The binder covers a patch of a chalcone isomerase-like protein from Polynucleobacter where an aromatic turn between strands lies beside loops rich in charged side chains.

Target sequence: MRKVFIRYCIILLIFSISWDRPLLANPIEPTHITELHLPNFSHSGHGTFTKFGFEIYQAHFYVDEVKAVKKYAIILNYSRKIEKEALLKATIEQLERLGYSSKKTDEWKNQLEKIYPNINKGDHLTAIFNPANGTTFVYGDKIIGNINNPEFAEAFFGIWLSPKTSAPELRSKLLVNNCPPLIFQTQACQ

The starting design is a helical minibinder of 63 residues: MSDDDEEARERFMKPLLAFVRMMSDPEDVAEIIAAYAGYARAYRLALLLEYLDEVREKKARNA

The predicted pose of the binder on its target:
């Protein structure tokens, strides 16, 4: 049986991708957030997450030290309005894709449900890992919650930083100026 | 239409529908629908072409 459907879909997807509007050339770091919440962090990289050819957010990755990363943060600048229920569902699906059990993802879903906001276009959602106190969530410039669990931090940041991420091109753009945190390295970074 | 083609359609269309449902802004929904309206038409055309091939093969066997 022939795969005529796939052939025609590839042609249409190419056309859909080709009409993307011009990219803004400049990465815009959210200095109001970084000055308040990320003092002494350095910018590791930035990239755009797209789905079906549509921009969902721009991501910026920050680290406390270039070689021996202990603290790290990701800032998501959303391009779309997304209800917290949909944001939560997308997060849990990514964690399941990375291989985390439903027992763990259900537990983390319950915690994230109390933290996640509704997202408007242009909003920033920030996650900050510090080994002393876990993962702190910041919406705009305000702290909105914390999950003090090292396994959660590995899982959550693994969405972007795991070698098994669904977005390997985004991962490489986030890690331009530093080694990844040790738990996300595939090889010695030296 | 084959089982492989129908499975491939569901594998693409199901995630696309879930993506549309994620959007809260009607303008984003409309933008996605407009971008993929041609995909739905191309899928229907592919089914039609597959059917016509089956009819042509059936005529060749009966000739």
């Amino acid at each position: 049986m022939r795969k005529v459907f796939i052939r025609y879909c590839i042609i249409l997807l190419i056309f859909s991708i080709s009409w993307d509007r011009p990219l803004l050339a400049n990465p815009i770091e959210p200095t109001h957030i970084t000055e308040l919440h990320l003092p002494n962090f350095s910018h590791s990289g930035h990239g755009t997450f797209t789905k079906f050819g549509f921009e969902i957010y721009q991501a910026h990755f920050y680290v406390d030290e270039v070689k021996a990363v202990k603290k790290y943060a990701i800032i998501l600048n959303y391009s779309r309005k997304i209800e917290k229920e949909a944001l939560l569902k997308a997060t849990i699906e990514q964690l399941e894709r990375l291989g985390y059990s439903s027992k763990k993802t259900d537990e983390w879903k319950n915690q994230l449900e109390k933290i996640y906001p509704n997202i408007n276009k242009g909003d920033h959602l920030t996650a900050i890992f510090n080994p002393a106190n876990g993962t702190t969530f910041v919406y705009g410039d305000k702290i909105i919650g914390n999950i003090n669990n090292p396994e959660f931090a590995e899982a959550f940041f693994g969405i972007w930083l795991s070698p098994k991420t669904s977005a390997p091109e985004l991962r490489s753009k986030l890690l331009v100026n530093n080694c990844p945190p040790l738990i996300f390295q595939t090889q010695a970074c030296q | 239409m084959s089982d492989d083609d129908e499975e491939a359609r569901e594998r693409f269309m199901k995630p696309l529908l879930a993506f549309v449902r994620m959007m809260s802004d009607p303008e984003d929904v409309a933008e996605i629908i407009a971008a993929y309206a041609g995909y739905a038409r191309a899928y229907r055309l592919a089914l039609l072409l597959e059917y016509l091939d089956e009819v042509r093969e059936k005529k060749a066997r009966n000739a």

The target's Phe52, Phe54 and Ile56 form the hydrophobic part of this surface, and its Arg80, Lys81, Glu83 and Lys121 form the charged part. All structures and binding outcomes here are computed, and none has been measured. Every mutation is made in the binder, and each mutant is built from and compared with the incumbent, the best design so far.

Does p.Tyr39Asp reduce the binder's affinity for the target?

Prediction: No, affinity seems steady. Neither tyrosine nor aspartate at this helix 2 position makes lasting contact with the target. The binder shifts its placement, but the starting design remains the incumbent.

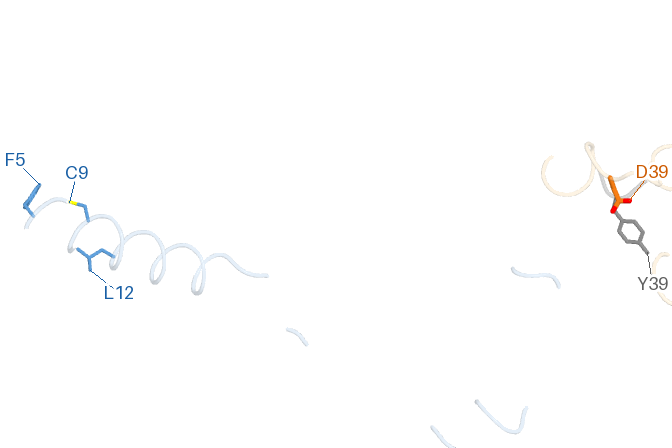
The site of p.Tyr39Asp, with the old side chain gray, the new one orange, and target Phe5, Cys9 and Leu12 blue. Only one of the repeated predictions is pictured each time, with dashes for its possible hydrogen bonds; a bond that most other predictions lack is treated as absent in the text.

What is the binding outcome of p.Gly38Pro?

Prediction: An improvement. Position 38, in helix 2, has no stable target contact before or after, but the binder repositions and its Asp28 now rests against target Arg80. Proline restricts a backbone that glycine leaves flexible, so the benefit may be indirect. The mutation is carried forward.

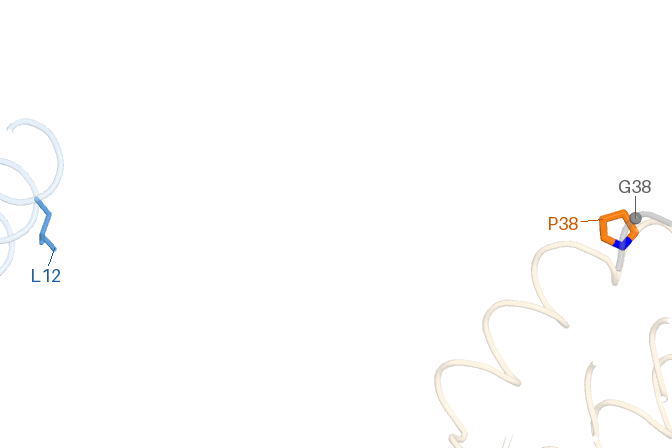
The site of p.Gly38Pro, with target Leu12.

Would the p.Ser24Arg mutant be preferred over the incumbent for engaging the target?

Prediction: No, the incumbent is expected to bind better. Ser24, in the loop after the binder's first helix, shares a main-chain hydrogen bond with target Lys81. Arginine loses that bond, although it lies against target Lys81 and forms a salt bridge with target Glu83, while binder Met22 gains contact with target Ala86. The new contacts apparently cannot make up for the backbone pairing.

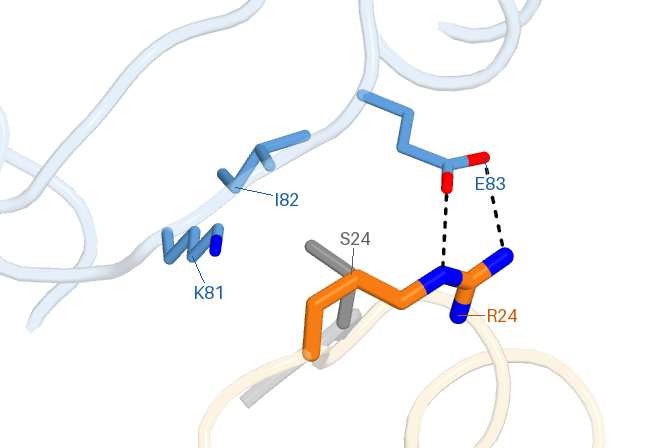
The site of p.Ser24Arg, with target Lys81, Ile82 and Glu83.

Does p.Met23Lys reduce affinity?

Prediction: Yes, affinity seems to fall sharply. The binder's loop residue Met23 leans against target Arg80, and with lysine there, no reliable bound arrangement emerges. A positive charge probably sits poorly beside that arginine, whose hydrocarbon stem suits a neutral methionine.

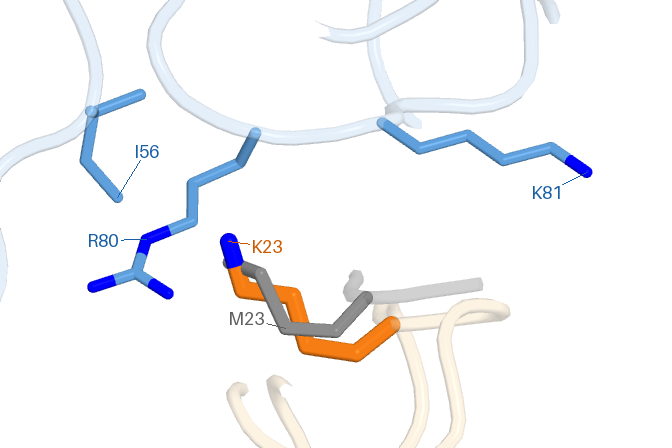
The site of p.Met23Lys, with target Ile56, Arg80 and Lys81.

What is the binding outcome of combining p.Ser24Phe, p.Asp28Lys, p.Ala35Gly and p.Lys58Arg?

Prediction: A large reduction, and the binder cannot be placed with confidence. In the incumbent, Ser24 bonds to the target's backbone and Asp28 forms salt bridges with target Arg80 and Lys121. Binder Ala35 and Lys58 only graze target Phe54 and Glu83, respectively. Charge reversal at position 28 is a plausible cause, but the four effects cannot be separated.

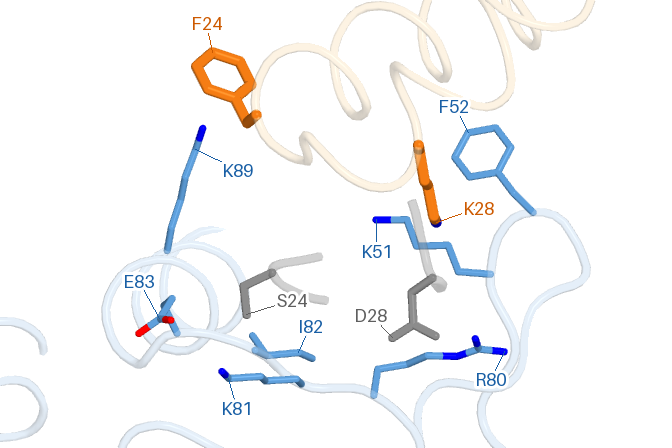
The p.Ser24Phe and p.Asp28Lys mutations laid onto the incumbent's pose, with target residues including Arg80, Lys81 and Glu83.

Would p.Ala35Leu be preferred over the incumbent?

Prediction: No; neither is expected to bind better. Leucine reaches from helix 2 to press on target Phe54, which alanine only brushes, and binder Met22 gains contact with target Ile82. However, binder Glu31 loses its salt bridge to target Arg80. These changes may cancel out, and Ala35 stays.

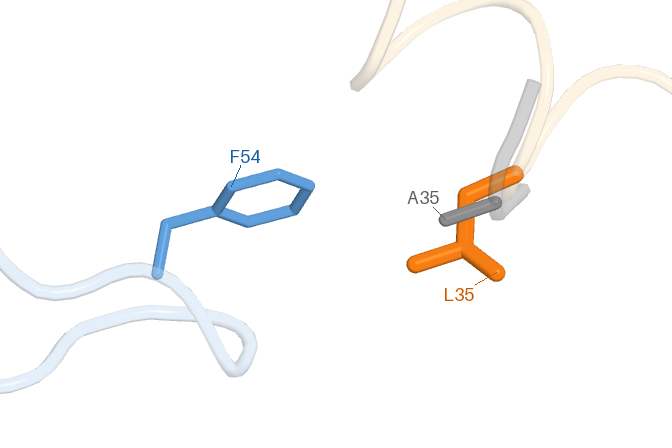
The site of p.Ala35Leu, with target Phe54.

Does p.Phe19Leu weaken binding?

Prediction: Yes, affinity seems to drop steeply. From helix 1, binder Phe19 spans target Lys51, Phe52, Phe54 and Ile56. Leucine keeps Lys51 and Phe52 but misses Phe54 and Ile56, and new contacts from binder Met22 to target Ile56 and Ile82 do not compensate. The site appears to need the ring's breadth as well as its hydrophobicity.

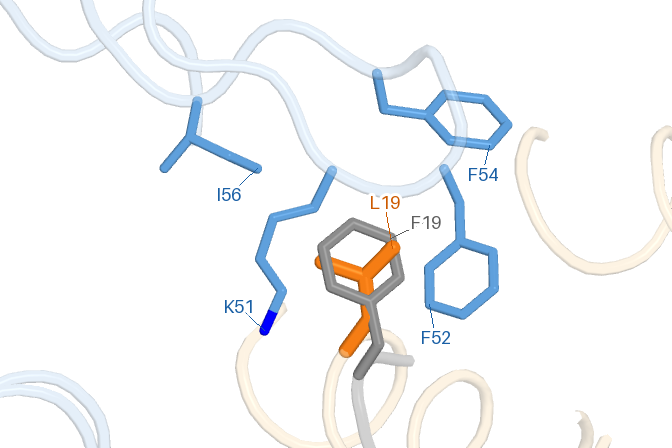
The site of p.Phe19Leu, with target Lys51, Phe52, Phe54 and Ile56.

What does p.Asp28Tyr do to binding?

Prediction: A large reduction, with no dependable model of the complex. The aspartate in helix 2 pairs with target Arg80 and Lys121, whereas tyrosine is bulky and uncharged. In keeping with the earlier mutant containing lysine here, this suggests that a small acid suits the space between these basic residues.

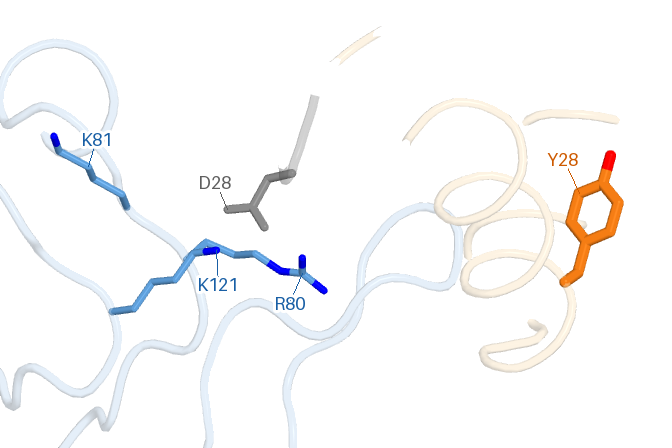
The p.Asp28Tyr mutation laid onto the incumbent's pose, with target Arg80, Lys81 and Lys121.

Would p.Pro15Asp be preferred over the incumbent?

Prediction: Yes, it is expected to bind better. Both residues make only glancing contact with target Phe52, so the contacts do not explain the gain. Removing a proline may steady helix 1, which carries binder Phe19. This mutant becomes the incumbent.

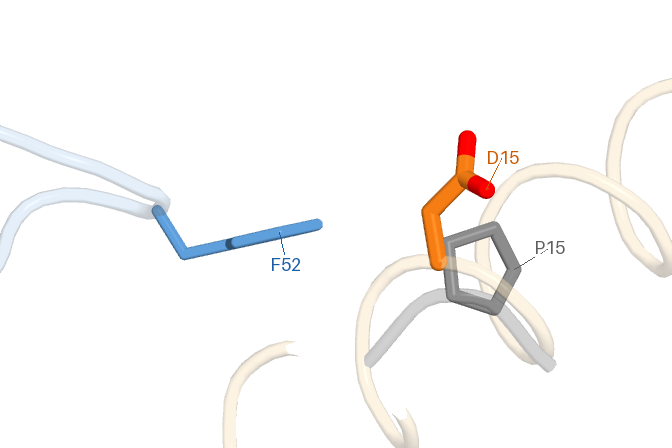
The site of p.Pro15Asp, with target Phe52.

Does p.Arg41Ser reduce affinity?

Prediction: No, affinity seems unchanged. This binder loop position has no persistent target contact with either side chain. Binder Asp15 settles more closely against target Phe52 without evident benefit, and the mutation is not kept.

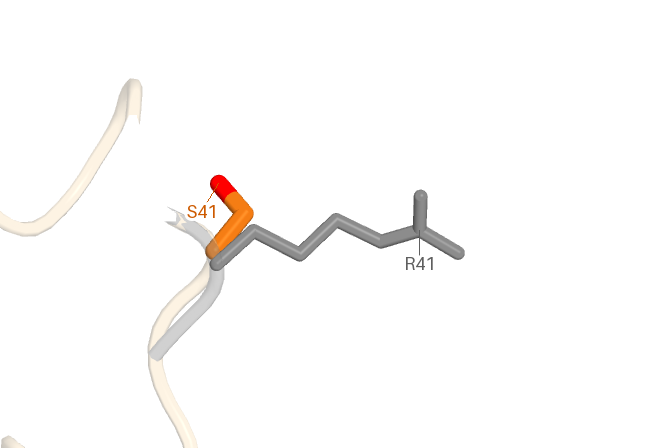
The site of p.Arg41Ser, with no target residue near enough to draw.

What is the binding outcome of p.Leu16Ile, p.Met22Gln, p.Asp25Thr and p.Tyr36Arg together?

Prediction: A large reduction, leaving the binder's placement uncertain. In the incumbent, Leu16 and Tyr36 sit against target Phe52, and Tyr36 also hydrogen-bonds to its backbone. Binder Asp25 pairs with target Lys121, while Met22 skims target Lys81, Ile82, Ala86 and Ala90. Both parts of the interface are altered, so no single mutation can be blamed.

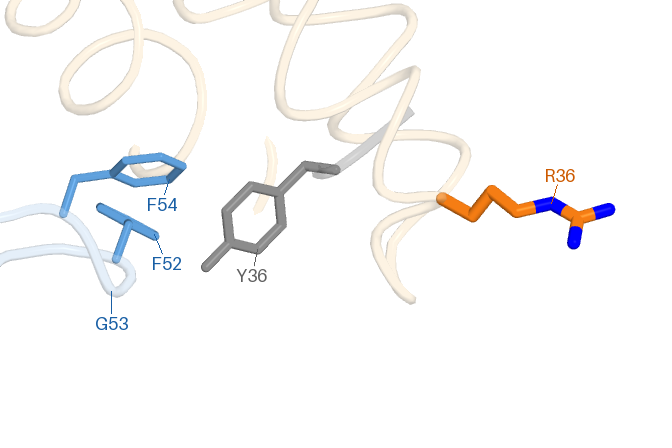
The p.Tyr36Arg mutation laid onto the incumbent's pose, with target Phe52, Gly53 and Phe54.

Would a mutant with p.Ile33Thr, p.Ala34Gly, p.Arg44His and p.Leu48Met be preferred over the incumbent?

Prediction: Yes, its modelled binding is better. Positions 33 and 34 lie in helix 2, and 44 and 48 in helix 3. None holds a target contact before or after, so the contacts offer no explanation. An adjustment within the binder's own fold is possible. All four are carried forward as a group.

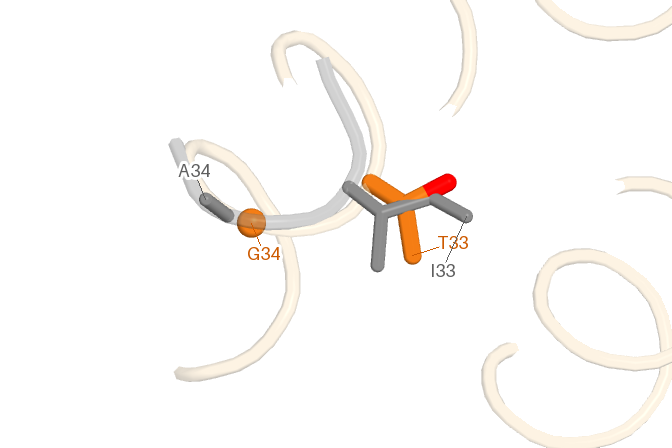
The sites of p.Ile33Thr and p.Ala34Gly, with no target residue near enough to draw.

Does p.Met23Gln reduce affinity?

Prediction: Yes, affinity seems to decrease. Methionine's close contact with target Arg80 gives way to faint contact with target Arg80 and Lys81. Glutamine is similar in length and uncharged, so charge repulsion may be only part of lysine's earlier problem. This loop position seems to favor a nonpolar side chain.

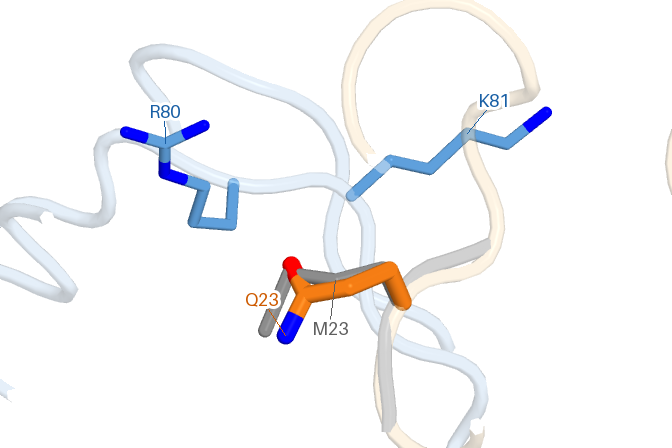
The site of p.Met23Gln, with the incumbent laid onto the mutant's pose beside target Arg80 and Lys81.

What is the binding outcome of p.Ala18Asp?

Prediction: No meaningful shift. Although it neighbors Phe19 in helix 1, position 18 makes no consistent target contact as either residue, which may be why it tolerates a charge. The incumbent keeps alanine.

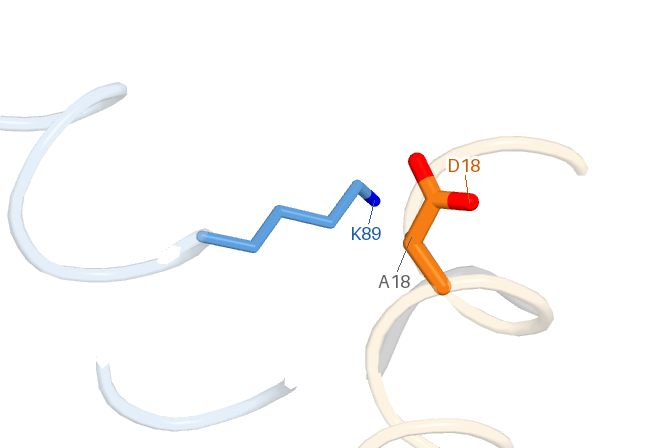
The site of p.Ala18Asp, with target Lys89.

Would a mutant with p.Phe12Tyr, p.Asp25Asn, p.Glu31Met and p.Tyr36His be preferred over the incumbent?

Prediction: No, the incumbent is expected to bind far better, and the mutant yields no convincing complex. Binder Asp25 and Glu31 lose the charges that pair with target Lys121 and Arg80, respectively. The binder's rings also change at Phe12, which meets target Phe52, and Tyr36, which meets target Phe52 and Phe54. Lost salt bridges, altered ring packing or both could be responsible.

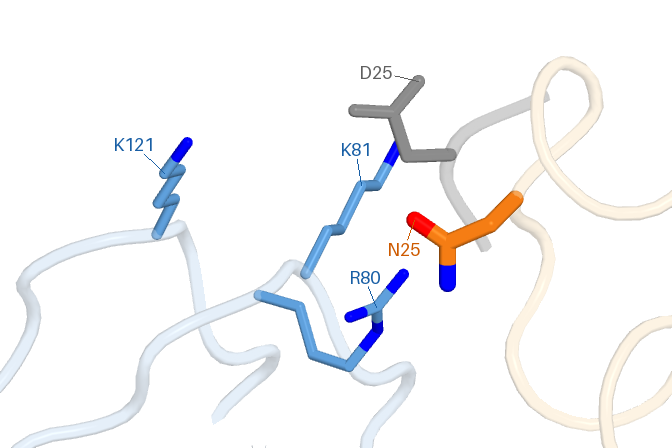
The site of p.Asp25Asn, with target Arg80, Lys81 and Lys121.

Does combining p.Ser24Ala, p.Asp25Ser, p.Ala35Ser and p.Tyr36Glu reduce affinity?

Prediction: Yes, affinity seems to decrease greatly, and the bound arrangement is unresolved. The binder's loop gives up the serine that hydrogen-bonds to the backbone of target Glu83 and the acid that pairs with target Lys121. Helix 2 gains polar groups where Ala35 and Tyr36 met the target's phenylalanines. Any of these could contribute, and none is kept.

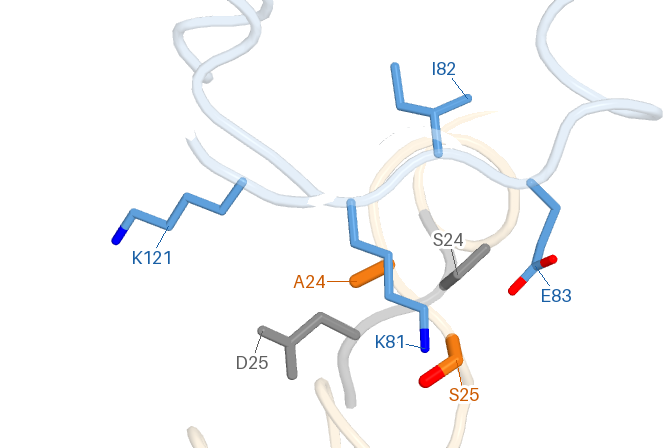
The sites of p.Ser24Ala and p.Asp25Ser, with target Lys81, Ile82, Glu83 and Lys121.

The best design overall carries p.Pro15Asp, p.Ile33Thr, p.Ala34Gly, p.Gly38Pro, p.Arg44His and p.Leu48Met: MSDDDEEARERFMKDLLAFVRMMSDPEDVAEITGAYAPYARAYHLALMLEYLDEVREKKARNA

It is predicted to bind far better than the starting design, and its interface is modelled with confidence.

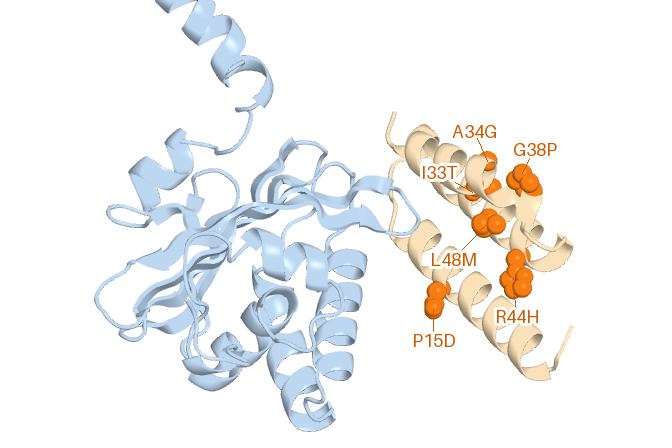
The whole final complex, with the target pale blue, the binder pale orange, and side chains that differ from the start as orange spheres.

Against this target's hydrophobic patch, the predictions favor a broad aromatic side chain at binder position 19. In the best design, binder Phe12, Leu16 and Tyr36 also gather around target Phe52, while binder Glu31, Ile32, Ala35 and Tyr36 cover target Phe54.

At the charged loops, the predictions favor a binder with nonpolar Met23 against target Arg80, small Ser24 pairing with the backbone of target Lys81, and acidic Asp28 bridging target Arg80 and Lys121. The binder's Asp25 and Glu31 add salt bridges to those basic residues, and its Lys58 pairs with target Glu83, although these positions, like Tyr36, are changed only in combinations.

The predictions argue against shrinking the side chain at 19, making 23 polar, enlarging 24 or removing the acid at 28. They favor preserving this core and seeking gains at the edge of the interface or away from it, where all the retained mutations lie.